Designing a minibinder against a SigE family sigma factor

The target is a SigE family RNA polymerase sigma factor from Micromonosporaceae.

Target sequence: MPMSQDDEFREFVTVRMDRWRRTAFLLSRDWHAADDLVSIMVGKLYWHWAKVSRAGNPEAFAQRVLTRTWLDERRRPWSRERASARLPEPSGSWASLGSSHSPQARVDDRAQLDELLGSLGPRQRAVLVLRFYLNHSVEETADLLGISVGTVKSQSARALEALRQLAASGDQR

Starting sequence of the 75-residue minibinder: MALFELSDDELDSLSRDELRALLRSPENRRGFEEAARAHEGGNDSPEARREIRAFVAAIFFLADRDRRDDRRRAA

This is the structural model for those sequences.
Amino acid sequence: MPMSQDDEFREFVTVRMDRWRRTAFLLSRDWHAADDLVSIMVGKLYWHWAKVSRAGNPEAFAQRVLTRTWLDERRRPWSRERASARLPEPSGSWASLGSSHSPQARVDDRAQLDELLGSLGPRQRAVLVLRFYLNHSVEETADLLGISVGTVKSQSARALEALRQLAASGDQR
Amino acid sequence: MALFELSDDELDSLSRDELRALLRSPENRRGFEEAARAHEGGNDSPEARREIRAFVAAIFFLADRDRRDDRRRAA
């Protein structure tokens, strides 16, 4: 007996729910916001399910809806980037990632991660997630975020450099 | 152990200390540095992308652990 469209939808969601919650958390840094985003996205996915299931890539559609819902709820990620117009030479947070003076290794590691993640504006964070966690192209990322390809490239390079500096600093004793 | 060999579910099952140990591993740090350098040079090989993704995921999952567990210290 063939599965109904509702059964296919339910199975699709159940298998992917944990991944979507993790992605939403990476975008929002808040598990309550992440659950709200996923709930909204699942509702939109249900509304479009007949079309989405025929499109051949419903997982990509779901990720797009999740990202767009996050952007709509924040309304200001772009204005924070525009307020910076162009990223200046690395800020104190970027520049200090590889030269912590604290002797407490456990505290230093958490402080370095929090400082790195806190120094990323919401759009920089979204670029990192979309480009490198979800493997979207530069063009797809630019379209999803409503920013230029050049901005995606520059934000990607800055994020990777910051992570490289963090990785290099892990040898300090 | 190489981070890119772990699935997202396996990464999510790791403790804070396990994630830190993997991120501090010279193998994983060197792998990420080489992949990031290759990516900046225009080499978008599947191998480089896997290395970058795994390192990024581990950092974000570690940050999640620190936020969830900061008031529940391991005894």

Every structure here is computed, and every effect comes from comparing predicted interfaces rather than from measurement.

We begin with glutamine in place of Phe32, a residue in the binder's third helix whose ring rests against the target's Leu160, Leu163 and Arg164. Would this tighten or loosen the grip on the target?

Prediction: Loosen it. Glutamine only grazes Arg164 and leaves both leucines, while the binder's Arg29 loses its hold on the target's Ala167. The binder's Phe55 picks up contact with Leu163 and Arg164, but a polar amide seems a poor replacement for a ring on this largely nonpolar patch. The starting design remains the incumbent, the best so far and the basis for the next substitution.

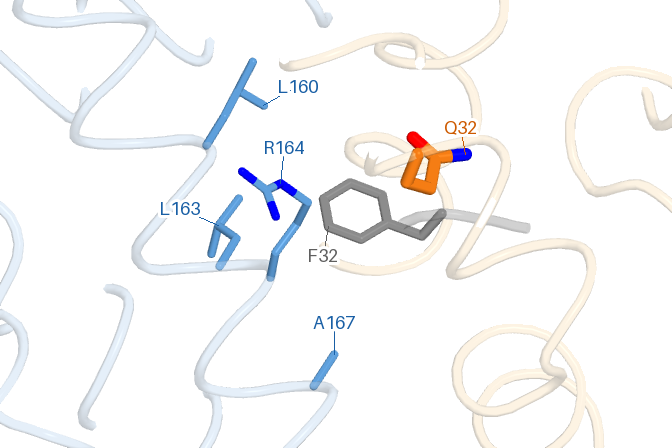
Binder Phe32 in gray and its glutamine replacement in orange, with the target's Leu160, Leu163, Arg164 and Ala167 in blue. Dashes in these pictures mark polar contacts in a single prediction; a bond that most other predictions lack is treated as absent in the text.

Arg20, in the binder's second helix, only brushes the target's Asp109 and Arg110. What's the binding verdict on glutamine in place of Arg20?

Prediction: Indifferent, with no real change expected. Glutamine makes the same glancing contacts, which suggests that the positive charge contributes little here on balance. The incumbent keeps its arginine.

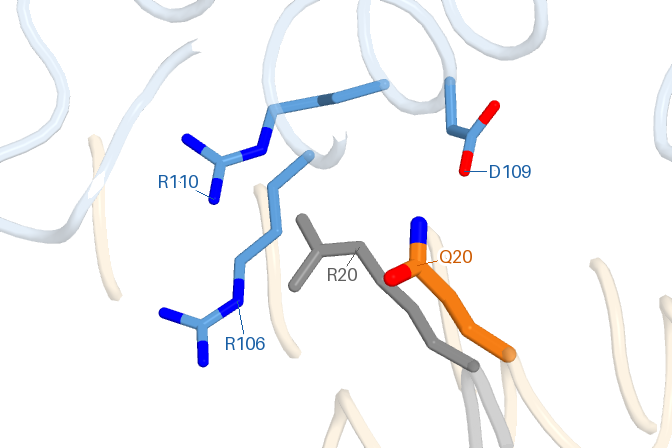
Glutamine in place of binder Arg20, with the target's Arg106, Asp109 and Arg110.

In the binder's first helix, Asp12 forms a salt bridge with the target's Arg22. Suppose we put glycine in place of Asp12. Is it worth it?

Prediction: Probably not; binding is predicted to fall. Glycine hardly reaches Arg22, and farther away the binder's Val56 loses contact with the target's Leu128. The missing charge pair is the simplest explanation, though glycine's flexibility may also unsettle the helix. Asp12 stays.

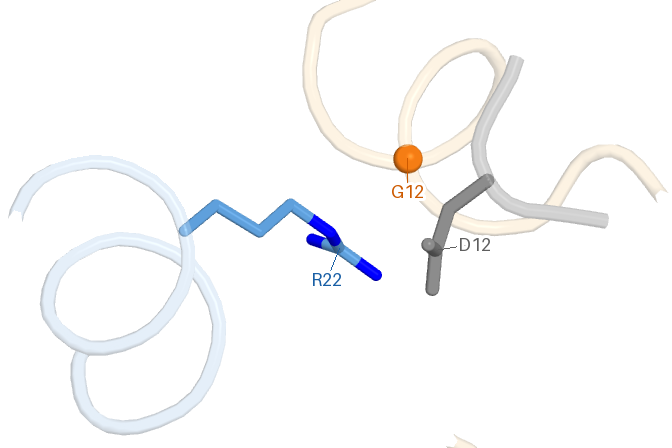
Glycine in place of binder Asp12, with the target's Arg22.

His39, in the binder's third helix, hydrogen-bonds to the target's Arg131 and lies against Phe132 and Leu160. Would isoleucine in place of His39 be a gain or a loss for binding?

Prediction: Neither one. Isoleucine cannot make the hydrogen bond, but it still meets Phe132 and Leu160, and the binder's Asp44 now forms a salt bridge with Arg131. The preserved packing and the new charge pair may together cover the loss. The substitution is not carried forward.

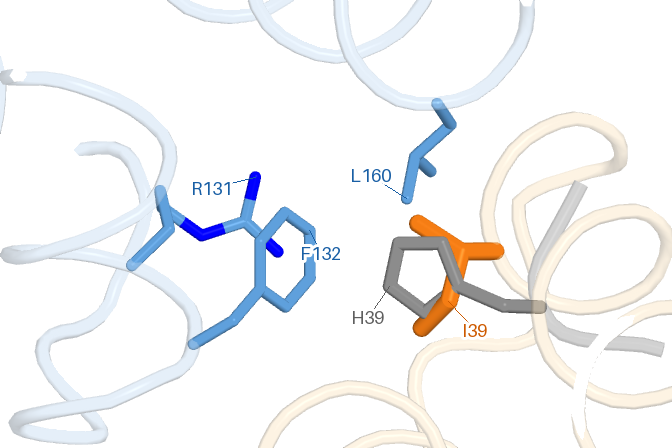
Isoleucine in place of binder His39, with the target's Arg131, Phe132 and Leu160.

This round returns to the binder's Phe32 and its seat on the target's Leu160, Leu163 and Arg164. Is a variant with tryptophan in place of Phe32 predicted to bind more strongly?

Prediction: No, it appears to bind more weakly. Tryptophan touches the same residues, but other contacts suffer. The binder's Arg29 loses its hydrogen bond to the backbone of the target's Ala167, and the binder's Ala36 and Phe60 part from the target's Arg164 and Val129, respectively. Taken with the glutamine result, this suggests that the site needs a nonpolar side chain of limited size. Phenylalanine stays.

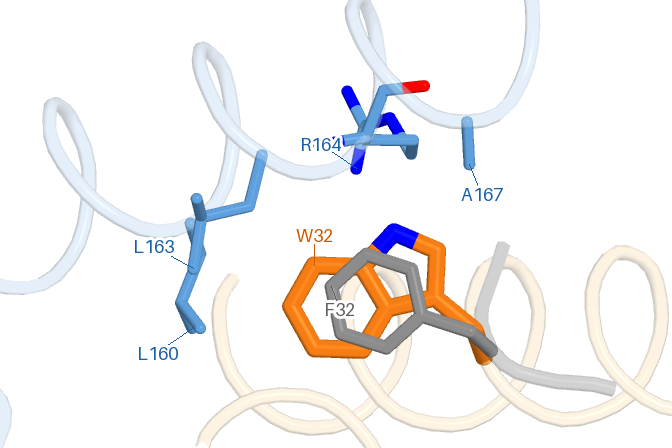
Tryptophan in place of binder Phe32, with the target's Leu160, Leu163, Arg164 and Ala167.

Glu40, in the binder's third helix, sits close to another negative charge, the target's Glu161. Is tyrosine in place of Glu40 harmful or helpful?

Prediction: Harmful, apparently. Tyrosine removes the pairing of like charges, lies against the target's Ala157 and Glu161, and hydrogen-bonds to their backbone. All of that looks attractive, so the contacts do not explain the result. The incumbent is unchanged.

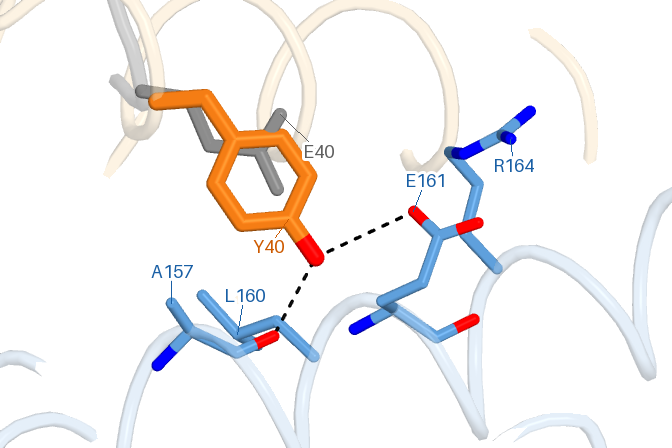
Tyrosine in place of binder Glu40, with the target's Ala157, Leu160, Glu161 and Arg164.

On the same binder helix, Glu33 makes only faint contact with the target's Arg164 and Ala168. Would isoleucine in place of Glu33 tighten or loosen the grip?

Prediction: Tighten it. Isoleucine settles against the target's Arg164, Ala167 and Ala168. The binder's Arg29 also gains a hydrogen bond to the backbone of the target's Leu166, and the binder's Arg37 meets Arg164. Alanine side chains offer a small nonpolar surface, which probably suits a branched hydrocarbon better than a carboxylate. The design with Ile33 becomes the incumbent.

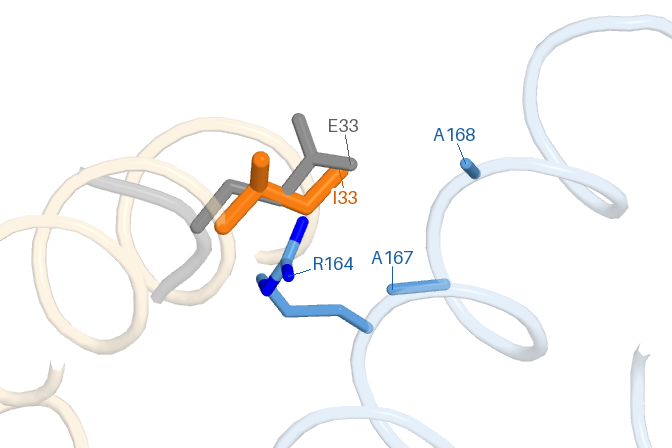
Isoleucine in place of binder Glu33, with the target's Arg164, Ala167 and Ala168.

In this incumbent, Phe60 of the fourth helix nestles among the target's Leu26, Arg125, Leu128 and Val129. What's the binding verdict on tyrosine in place of Phe60?

Prediction: Indifferent, with about the same binding expected. Tyrosine keeps Leu26 and Arg125 but trades Leu128 and Val129 for the target's Arg29 and Leu117. The site seems to accommodate the added hydroxyl through an exchange of contacts that brings no net benefit. Phe60 is retained.

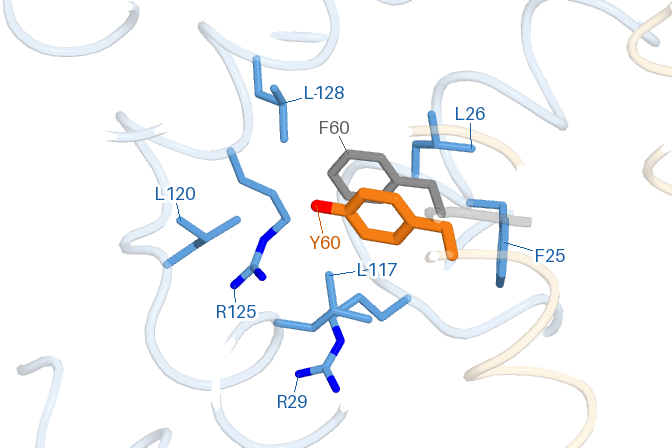
Tyrosine in place of binder Phe60, with target residues including Leu26, Arg29, Leu117, Arg125 and Leu128.

Back in the second helix, the binder's Arg20 now just skims the target's Arg110. Consider phenylalanine in place of Arg20. Is it worth it?

Prediction: Probably, yes. A gain in binding is predicted. The ring lies against the target's Asp109. In the binder's fourth helix, Ala63 now touches the target's Leu117, and Asp64 forms salt bridges with the target's Arg29 and Arg125. Since glutamine made no difference here in the starting design, removing the charge is unlikely to be the whole story; the ring's packing and the accompanying contacts are likelier causes. Phe20 joins Ile33 in the incumbent.

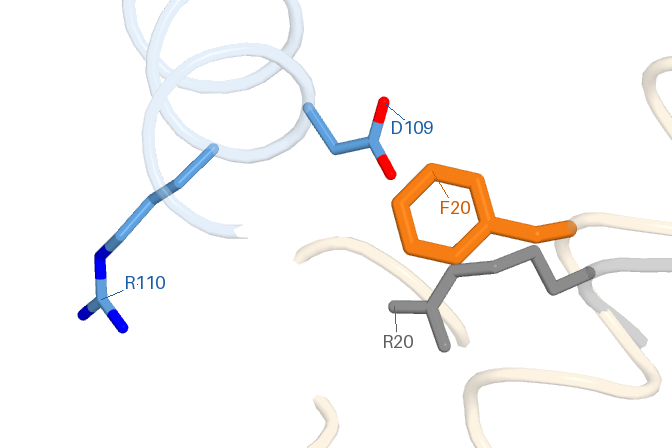
Phenylalanine in place of binder Arg20, with the target's Asp109 and Arg110.

The binder's own Arg29, in the third helix, lies along the target's Ala167, Gly170 and Asp171, with a hydrogen bond to the Gly170 backbone and a salt bridge to Asp171. Would leucine in place of Arg29 be a gain or a loss?

Prediction: A loss, and a large one. Leucine still touches Ala167 and Asp171 but can make neither polar interaction. The binder also shifts on the target, breaking the salt bridge from its Asp9 to the target's Arg22 and the hydrogen bond from its His39 to the target's Arg131. The arginine appears to help position the whole binder, and it stays.

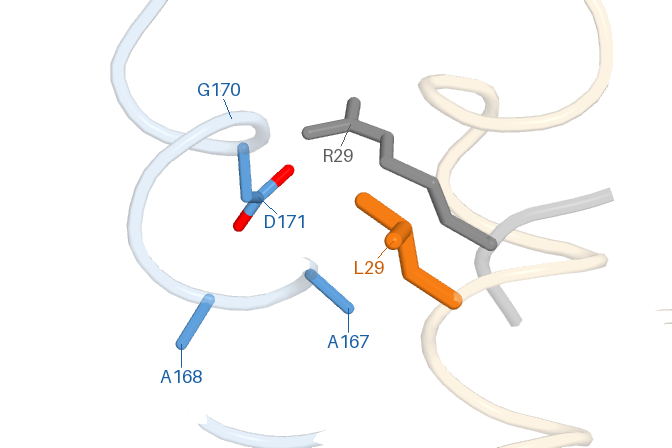
Leucine in place of binder Arg29, with the target's Ala167, Ala168, Gly170 and Asp171.

Asp8, in the binder's first helix, rests against the target's Arg22 and Tyr133, making a salt bridge with the former and a hydrogen bond with the latter. Is a variant with glycine in place of Asp8 predicted to bind more strongly?

Prediction: No, it appears to bind far more weakly. Glycine has no lasting contact with the target, and the binder's Phe61 and Ala63 come away from the target's Leu26 and Leu117. Aspartate probably matters because it holds two separate stretches of the target at once, and glycine may weaken the helix as well. The incumbent keeps Asp8.

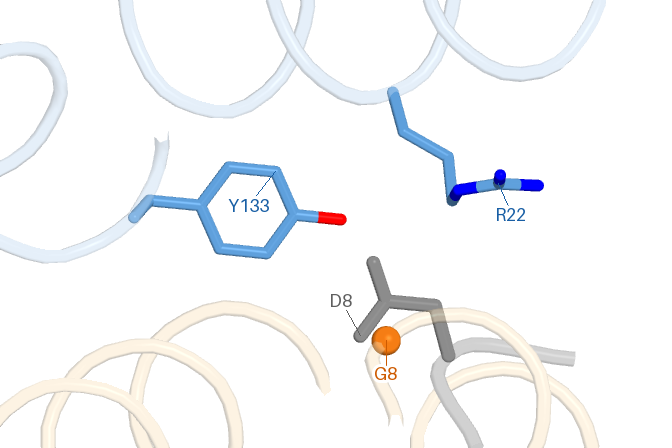
Glycine in place of binder Asp8, with the target's Arg22 and Tyr133.

Phe55, in the binder's fourth helix, leans on the target's Ala167. Is tyrosine in place of Phe55 harmful or helpful?

Prediction: Neither, apparently. The ring still meets Ala167, and its hydroxyl finds no hydrogen-bond partner on the target, which may be why so little changes. The binder's Arg68 loses contact with the target's Phe25 and Trp31 at no evident cost. Phe55 remains.

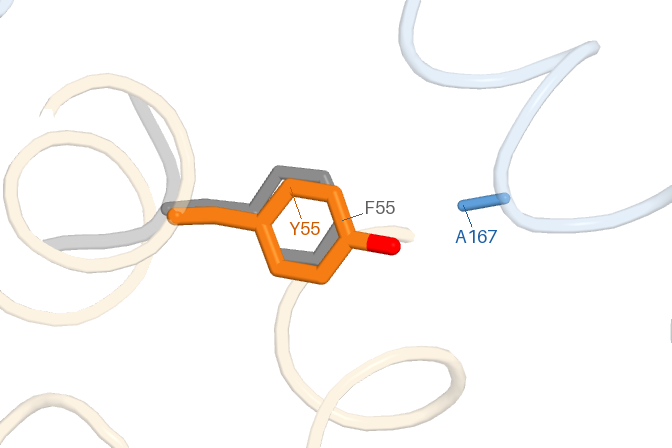
Tyrosine in place of binder Phe55, with the target's Ala167.

Recall that the binder's Arg29 pairs with the target's Asp171, hydrogen-bonds to the Gly170 backbone and touches Ala167. Would histidine in place of Arg29 tighten or loosen the grip?

Prediction: Loosen it. Histidine touches Ala167 and Asp171 and hydrogen-bonds to the latter, but the salt bridge and the Gly170 contacts are gone. Shorter and mostly uncharged, it seems to do only part of arginine's job, which fits a predicted loss milder than leucine's. Arginine stays again.

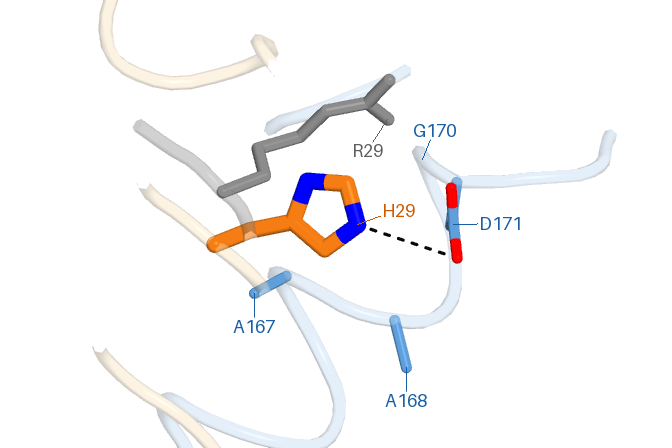
Histidine in place of binder Arg29, with the target's Ala167, Ala168, Gly170 and Asp171.

Arg49, in the binder's fourth helix, scarcely reaches the target's Asn135. What's the binding verdict on tyrosine in place of Arg49?

Prediction: Unfavorable, with weaker binding expected. Locally tyrosine does plenty, lying against the target's Arg131 and Phe132 and hydrogen-bonding to Asn135 and the Arg131 backbone. But the binder moves, and its Asp8 loses its packing against the target's Arg22 and its hold on Tyr133. The new contacts probably come at the expense of more valuable ones. The incumbent stands.

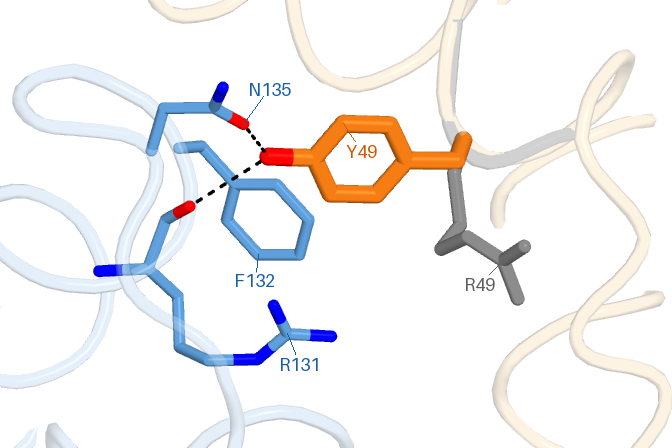
Tyrosine in place of binder Arg49, with the old binder laid onto the new pose beside the target's Arg131, Phe132 and Asn135.

Farther along the binder's fourth helix, Leu62 touches the target's Leu113. This round puts tryptophan in place of Leu62. Is it worth it?

Prediction: Not for binding; no change is expected. Tryptophan spreads over the target's Arg110, Leu113, Asp114 and Leu117, and the binder's Arg16 gains a salt bridge with Asp114. The contacts leave it unclear why the wider footprint brings no benefit. Leu62 is kept.

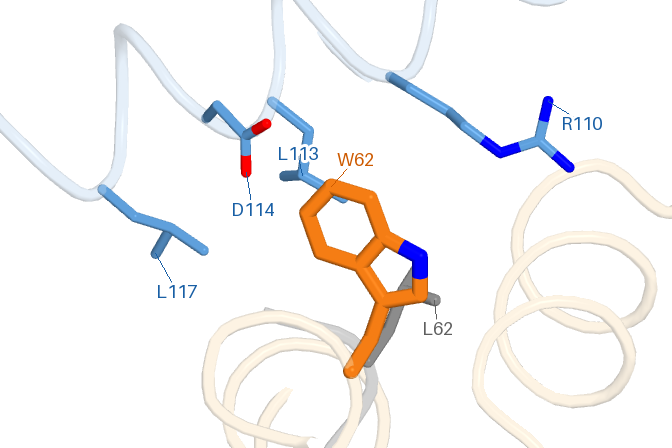
Tryptophan in place of binder Leu62, with the target's Arg110, Leu113, Asp114 and Leu117.

The best design overall carries isoleucine in place of Glu33 and phenylalanine in place of Arg20. It is predicted to bind far better than the starting design, and its interface is modelled with confidence.

Final sequence: MALFELSDDELDSLSRDELFALLRSPENRRGFIEAARAHEGGNDSPEARREIRAFVAAIFFLADRDRRDDRRRAA

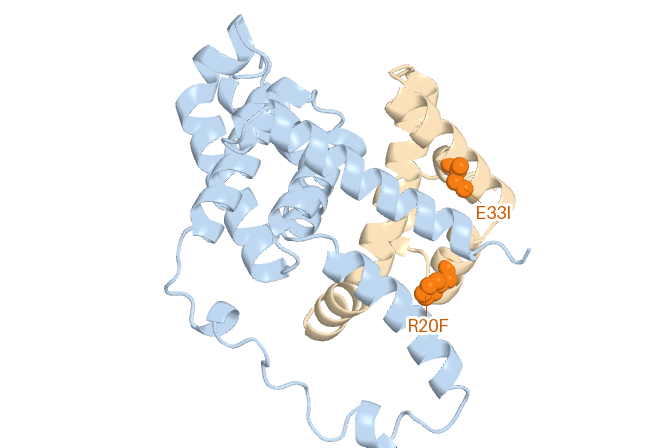
The whole final complex, with the target in pale blue, the binder in pale orange and the binder's Phe20 and Ile33 side chains as orange spheres.

So what does this target want from a binder? Above all, the predictions favor keeping two charged anchors: aspartate at binder position 8, for the target's Arg22 and Tyr133, and arginine at binder position 29, for the target's Gly170 and Asp171. Aspartate is also preferred to glycine at binder position 12 in the starting design, although its salt bridge is absent from the final model.

They also favor nonpolar side chains that fit their sites: phenylalanine at binder position 32 against the target's Leu160, Leu163 and Arg164, isoleucine at 33 against the target's Ala167 and Ala168, and phenylalanine at 20 beside the target's Asp109. Elsewhere the binder has some latitude, since isoleucine at 39, tyrosine at 55 or 60 and tryptophan at 62 each preserve packing with no predicted gain.

The predictions argue against glycine at binder positions 8 and 12, leucine or histidine at 29, and glutamine or the bulkier tryptophan at 32. They also disfavor tyrosine at 40 and 49, despite its new hydrogen bonds. Added contacts are no guarantee of a predicted gain, and they seem most useful when the existing anchors stay in place.